Q: The target is the ribosomal processing cysteine protease Prp from Spirochaetota.

Its sequence: MIQIRIQTKRNEFVLEVEGHAGLGKKGEDILCASVSGMVQMLELGLLALAGLSEKNIEKKDGFLKLHCFFNQESDVLLKTFILSAKVLERQNPEKIKVFQIEKTVKQ

The starting nanobody: EVQLVESGGGLVQPGGSLRLSCVGSGRKLQYYSVGWYRQAPGQEPEFLARITVLGTATYADSVKGRFTISRDLAKSTVYLQMDYLKPEDTAVYYCNAKRKGQKPEAWGQGTQVTVSS

Folding the sequences together gives this model.
Amino acid sequence: MIQIRIQTKRNEFVLEVEGHAGLGKKGEDILCASVSGMVQMLELGLLALAGLSEKNIEKKDGFLKLHCFFNQESDVLLKTFILSAKVLERQNPEKIKVFQIEKTVKQ
Amino acid sequence: EVQLVESGGGLVQPGGSLRLSCVGSGRKLQYYSVGWYRQAPGQEPEFLARITVLGTATYADSVKGRFTISRDLAKSTVYLQMDYLKPEDTAVYYCNAKRKGQKPEAWGQGTQVTVSS
């Protein structure tokens, strides 16, 4: 099962994705590739466009954790990722779960 | 921190061509916007060209049509192709790397270009 966890606070977020590269089962390779492509796109966008530092990324086989500050670019990138992830969850409810923990930042 | 090394400078006759290289190490240059500048003795540095992480190039009017900036992401290298060189192009050429959220900007040591008749 692929698990996608988003925790948001004041001016920062933590993203964890697990099970997206380690799925070797038949019939799950397309879904695993889709999630891995989305994660790679997000990671590259955050690194190249949104000021994410490589030091704030933990990466190993089938696991990604990153910690990023919100700015105009990272906010759009994260929202786009969440929208896409929720589409995959709706299409594959037994294989992908999206967990959002939102701590509202007082405005 | 990214470290930058320029190369490809030298002596060339007017009308000639040179290709400068800016090689990044320590960090992947692919996450950086990279620009070229030049400075002649006693003058302020002059912006020449910049290429974004997406490959969009911008040029100073003084070099438009003669200089071309490009990048090879696999080699962590940015190039400045300089054609139709003139004596007024004589300067030390520097590359510069910028990345959102990272300061200060990185600079190379420079490479000398001399155009003499």

A: None of these binders has been made or assayed, so every structure and outcome is a prediction.

Q: Round 1 is Y31H, numbering sequentially along each chain. What does the tyrosine touch, and how does histidine compare?

A: The binder's Tyr31, in CDR1, rests against the target's Leu44, Leu47, Ala48 and Glu54. The substitution is predicted to be harmful. No reliable bound arrangement emerges, but the smaller, more polar ring probably covers this largely hydrophobic patch less well.

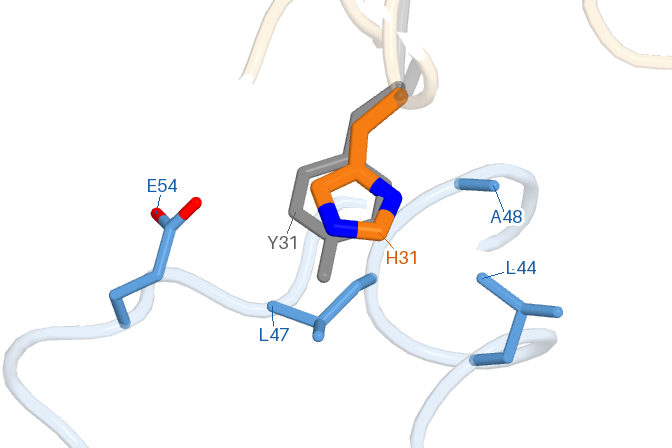
Y31H beside target Leu44, Leu47, Ala48 and Glu54, with the old side chain gray, the new one orange and target residues blue. Here and below, any dashes link polar atoms that lie close in one sampled model; only those that persist from model to model count as bonds in the text.

Q: Round 2 puts Y31S against the same patch. What happens?

A: This is a predicted loss. The complex is too uncertain to assign new contacts, though serine likely falls short of the leucines that the aromatic ring reaches.

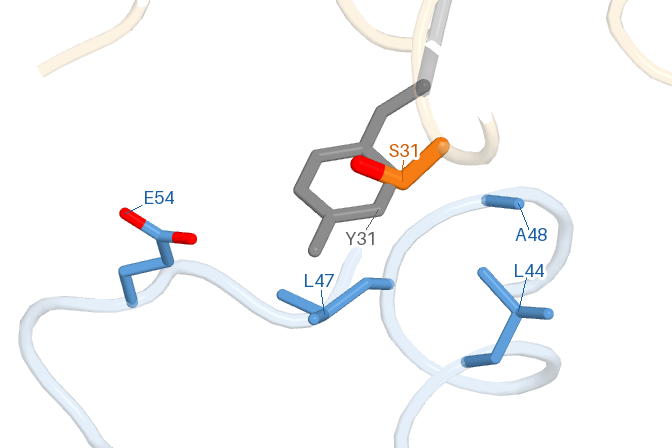
Y31S with target Leu44, Leu47, Ala48 and Glu54.

Q: And replacing that tyrosine with proline, Y31P, in round 3?

A: It is predicted to be damaging, so the starting design remains the parent. The variant has no dependable placement. Proline removes the broad ring and may also constrain the CDR1 backbone unfavorably.

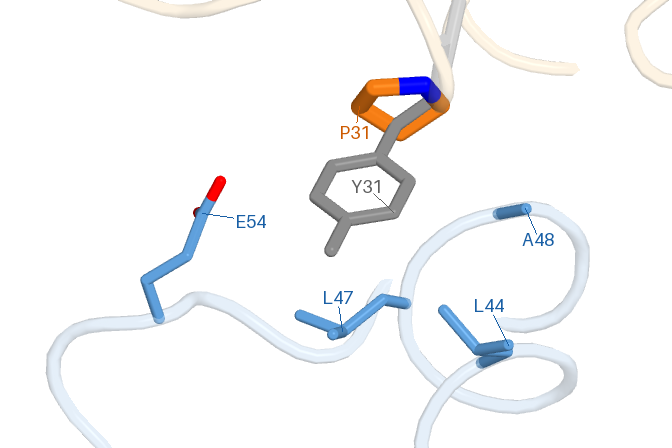
Y31P overlaid on the parent's pose, with target Leu44, Leu47, Ala48 and Glu54.

Q: Round 4 is R99Y, in CDR3. What is the arginine doing?

A: The binder's Arg99 forms a salt bridge with target Glu54 and hydrogen bonds to the backbone of target Leu47 and Leu52. Tyrosine is predicted to be harmful. Its contacts are unresolved, but a neutral ring presumably cannot replace a group that supplies both positive charge and several hydrogen bond donors.

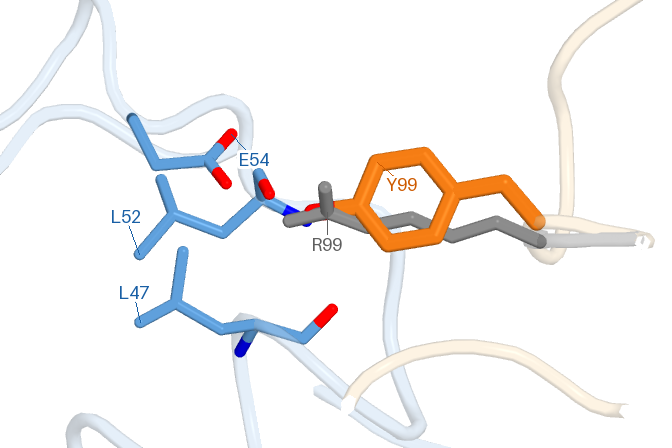
R99Y overlaid on the parent's pose, with target Leu47, Leu52 and Glu54.

Q: What about V53Q in round 5?

A: Val53, in the binder's CDR2, only grazes target Ala48 and Leu49. Glutamine is predicted to be advantageous, and this variant becomes the parent. Gln53 makes a hydrogen bond to the backbone of Ala48. Its longer, amide-tipped side chain seems to exploit a polar group that valine cannot: even a hydrophobic target residue offers a backbone partner.

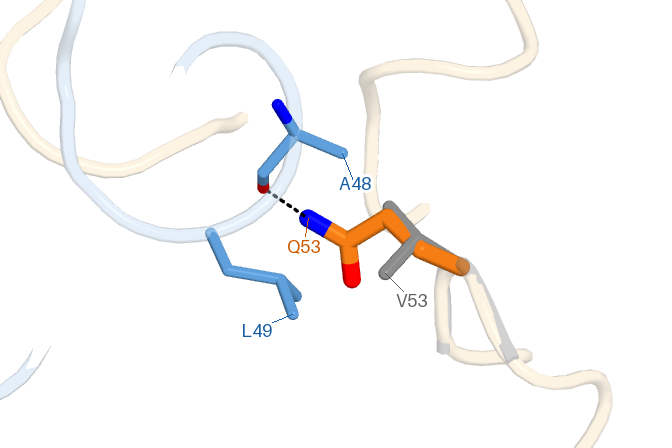
V53Q with target Ala48 and Leu49.

Q: Round 6 tries K100S. Where does the lysine sit?

A: Lys100, in the binder's CDR3, lies against target Ala50, Gly51, Asn71 and Glu73, forming a salt bridge with that glutamate. Serine brings a large predicted loss. The binder can no longer be placed with confidence, plausibly because both the long packing surface and the charge are gone.

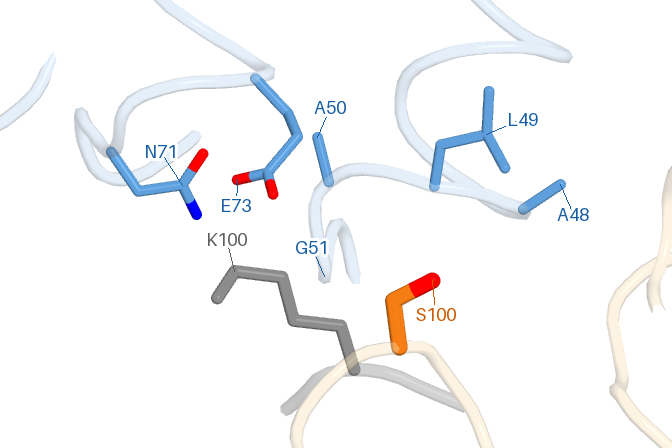
K100S overlaid on the parent's pose, with target Ala48, Leu49, Ala50, Gly51, Asn71 and Glu73.

Q: How does K100T, replacing the same salt-bridging lysine, fare in round 7?

A: It is predicted to be severely damaging, so Lys100 stays. There is no trustworthy structure to inspect. Threonine's extra methyl group apparently does nothing to restore lysine's reach or charge.

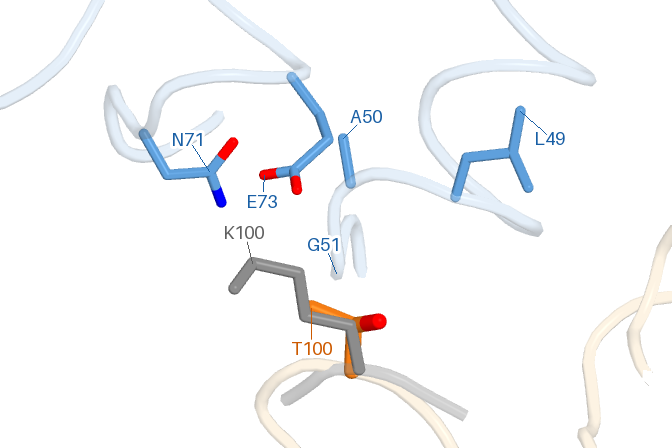
K100T with target Leu49, Ala50, Gly51, Asn71 and Glu73.

Q: Round 8 is next door, G101Y. What does adding a ring do?

A: The binder's Gly101 has no consistent contact with the target. Tyrosine is predicted to be tolerated, with no clear gain, and is not kept. It packs against target Ala50, Gly51, Asn71 and Glu73 and hydrogen bonds to Glu73. The binder shifts, and its Gln102 gains a hydrogen bond to the Gly51 backbone, while its Lys100 loses packing against Ala50, Gly51 and Asn71. The new contacts appear to replace old ones, leaving little net change.

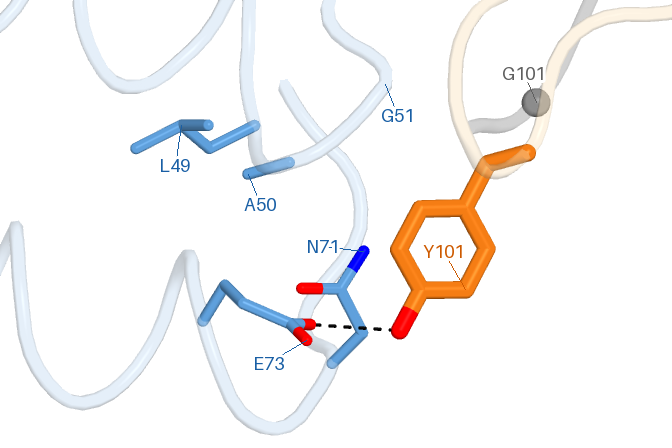
G101Y with target Leu49, Ala50, Gly51, Asn71 and Glu73.

Q: Round 9 brings Q30I, in CDR1. How does it compare?

A: The binder's Gln30 just brushes target Leu44 and Ala48. Isoleucine is predicted to be helpful and is carried forward. It packs against Leu44, and the binder's Arg27 now leans on target Glu54. A branched hydrocarbon probably suits the neighboring leucine better than a polar amide does.

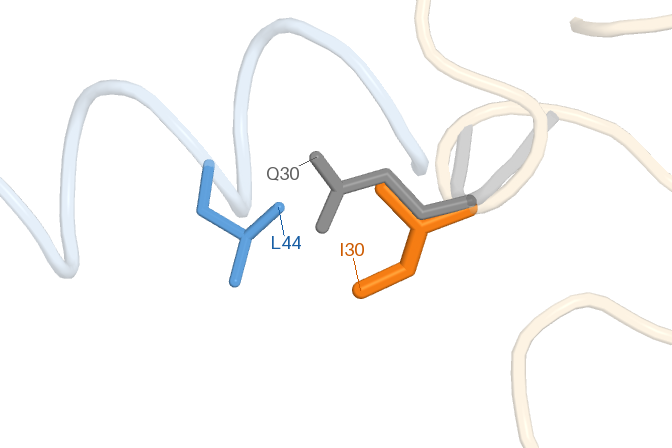
Q30I with target Leu44.

Q: What comes of Q53H in round 10?

A: The parent's Gln53 hydrogen bonds to the backbone of target Ala48. Histidine is a predicted loss, so glutamine stays. His53 keeps that bond and adds packing against target Ala48 and Leu49. Elsewhere, binder Arg99 recovers its bonds to the target's Leu47 and Leu52 backbone, absent in this parent, while binder Arg27 loses its packing on Glu54. These contacts do not readily explain the result.

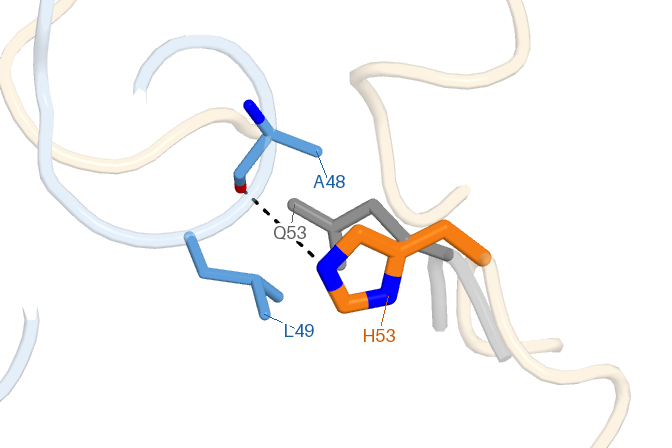
Q53H with target Ala48 and Leu49.

Q: Round 11 is R27T. What surrounds that arginine?

A: Arg27, in the binder's CDR1, packs against target Glu54 and forms a salt bridge with it. Threonine is a predicted gain and joins the parent. Thr27 hydrogen bonds to Glu54, and binder Arg99 regains its bonds to the backbone of target Leu47 and Leu52. Those also return in round 10, so they alone do not ensure a gain. In the starting design Arg27 lies near target Lys55, suggesting that a short, neutral residue may engage Glu54 while avoiding repulsion.

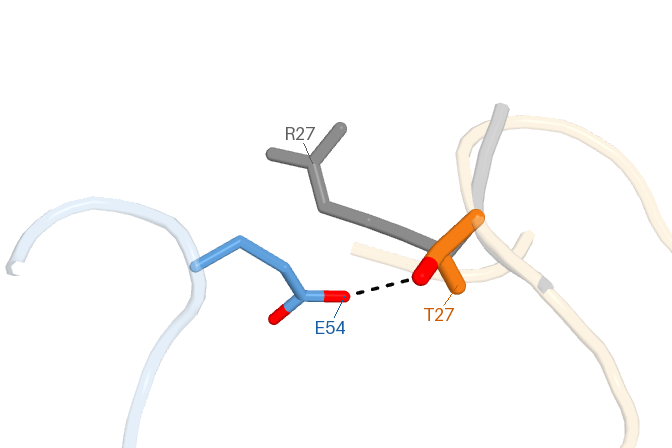
R27T with target Glu54.

Q: Round 12 applies Y31P to this newer parent. What is the outcome?

A: The binder's Tyr31 still covers target Leu44, Leu47, Ala48 and Glu54. Proline is predicted to be very harmful and is dropped. Again no convincing complex forms, which suggests that the accumulated substitutions cannot stand in for the ring.

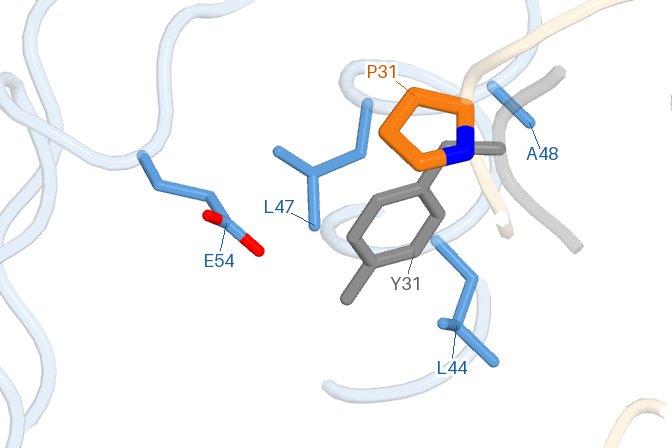
Y31P with target Leu44, Leu47, Ala48 and Glu54.

Q: And T52S in round 13?

A: Thr52, in the binder's CDR2, makes no lasting target contact. The substitution is predicted to be harmless but offers no advantage, so the parent stands. Serine does not engage the target either, which probably explains why the lost methyl matters little.

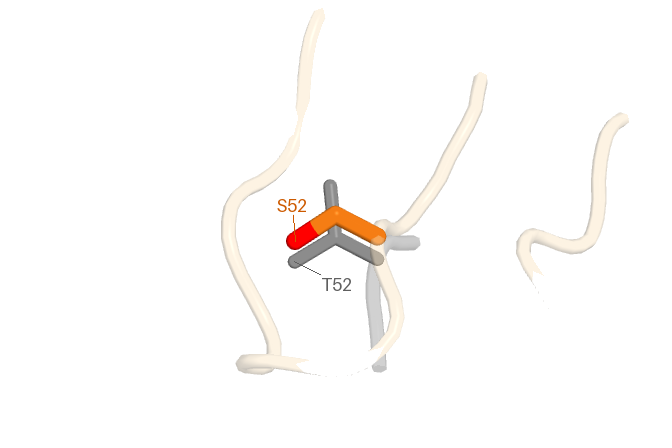
T52S, with no target residue near enough to draw.

Q: Round 14 is E105D, in CDR3. Does the acid's length matter?

A: The binder's Glu105 has no regular partner on the target. Aspartate is predicted to be tolerated, leaving things about level, and is not adopted. It also finds no partner, and presumably changes little because it preserves the charge.

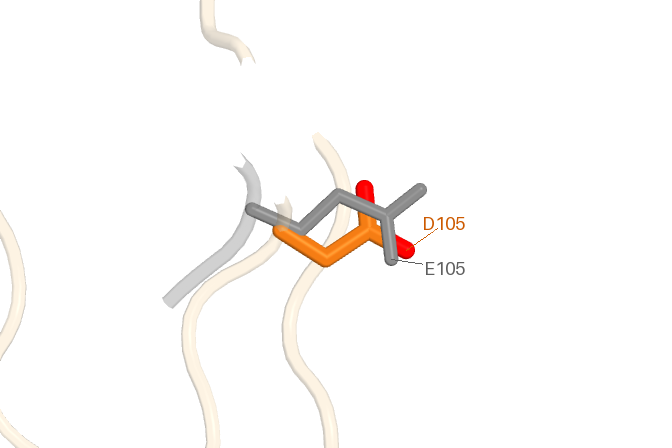
E105D, with no target residue within drawing range.

Q: What does I30N do in round 15?

A: In the current parent, Ile30 makes only light contact with target Leu44 and Ala48. Asparagine is predicted to be strongly damaging, so isoleucine stays. Asn30 skims the same residues, so the contacts do not account for the size of the loss. Still, both amides tried here fare worse than isoleucine, suggesting a preference for a nonpolar side chain.

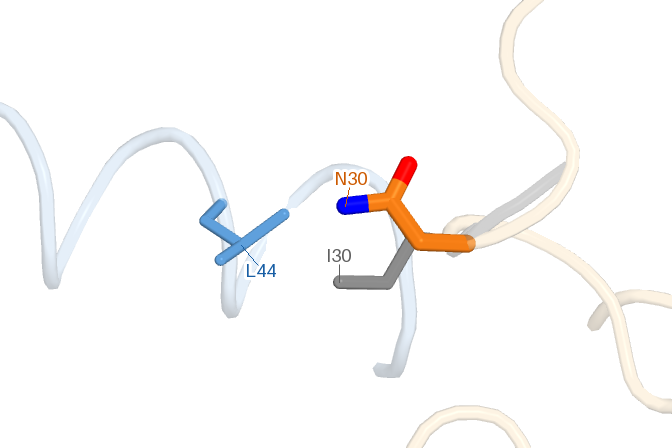
I30N with target Leu44.

Q: Round 16 is T27K. How does lysine fare there?

A: The binder's Thr27 hydrogen bonds to target Glu54. Lysine gives a large predicted loss and is not kept. It forms a salt bridge with Glu54, but binder Arg99 loses its bond to the backbone of target Leu47, and binder Lys100 loses packing against target Leu49. As with arginine, a long cation here may be repelled by target Lys55 or compete with Arg99 for Glu54.

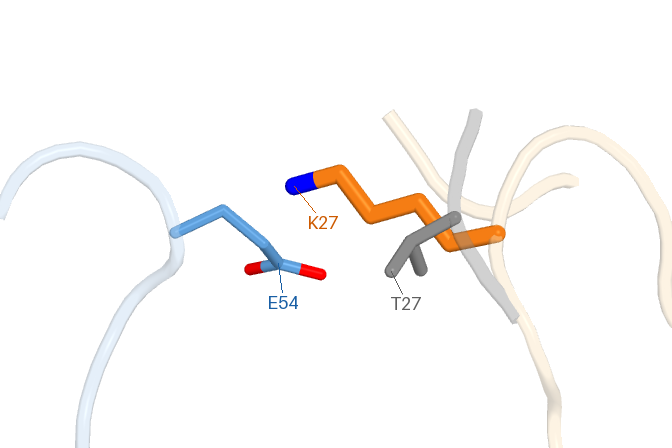
T27K with target Glu54.

Q: Which design comes out best overall?

A: The one carrying V53Q, Q30I and R27T. It is a large predicted gain over the start, with moderate confidence in its modelled interface.

Its sequence: EVQLVESGGGLVQPGGSLRLSCVGSGTKLIYYSVGWYRQAPGQEPEFLARITQLGTATYADSVKGRFTISRDLAKSTVYLQMDYLKPEDTAVYYCNAKRKGQKPEAWGQGTQVTVSS

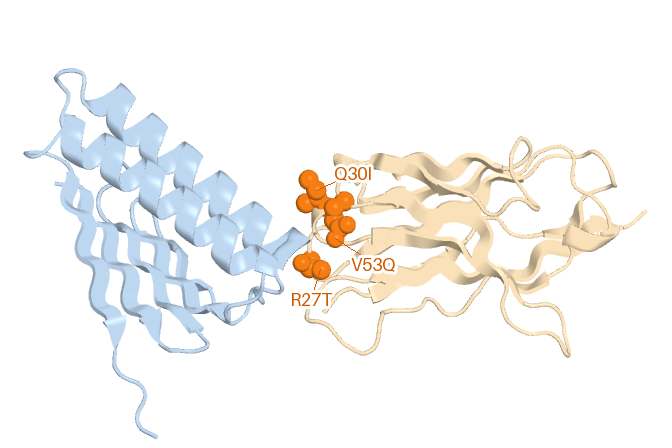
The whole final complex, with the target pale blue, the binder pale orange and the side chains changed by R27T, Q30I and V53Q as orange spheres.

Q: What does this target want from a binder?

A: The predictions favor an interface carried by the binder's Tyr31, Arg99 and Lys100. Position 31 suits a large aromatic ring over the target's helical Leu44, Leu47 and Ala48. Position 99 suits arginine, which pairs with target Glu54 while bonding to nearby backbone. Position 100 suits a long, positive side chain that runs past target Ala50 and Gly51 to Glu73.

Around that core, they favor a short, neutral hydrogen bonder at binder position 27, a hydrophobic residue at 30, and glutamine at 53 to reach the target's backbone. They argue against shrinking Tyr31 or Lys100, exchanging Arg99 for tyrosine, or placing an amide at 30 or histidine at 53. They also disfavor a long positive side chain at 27, even though it can form a salt bridge.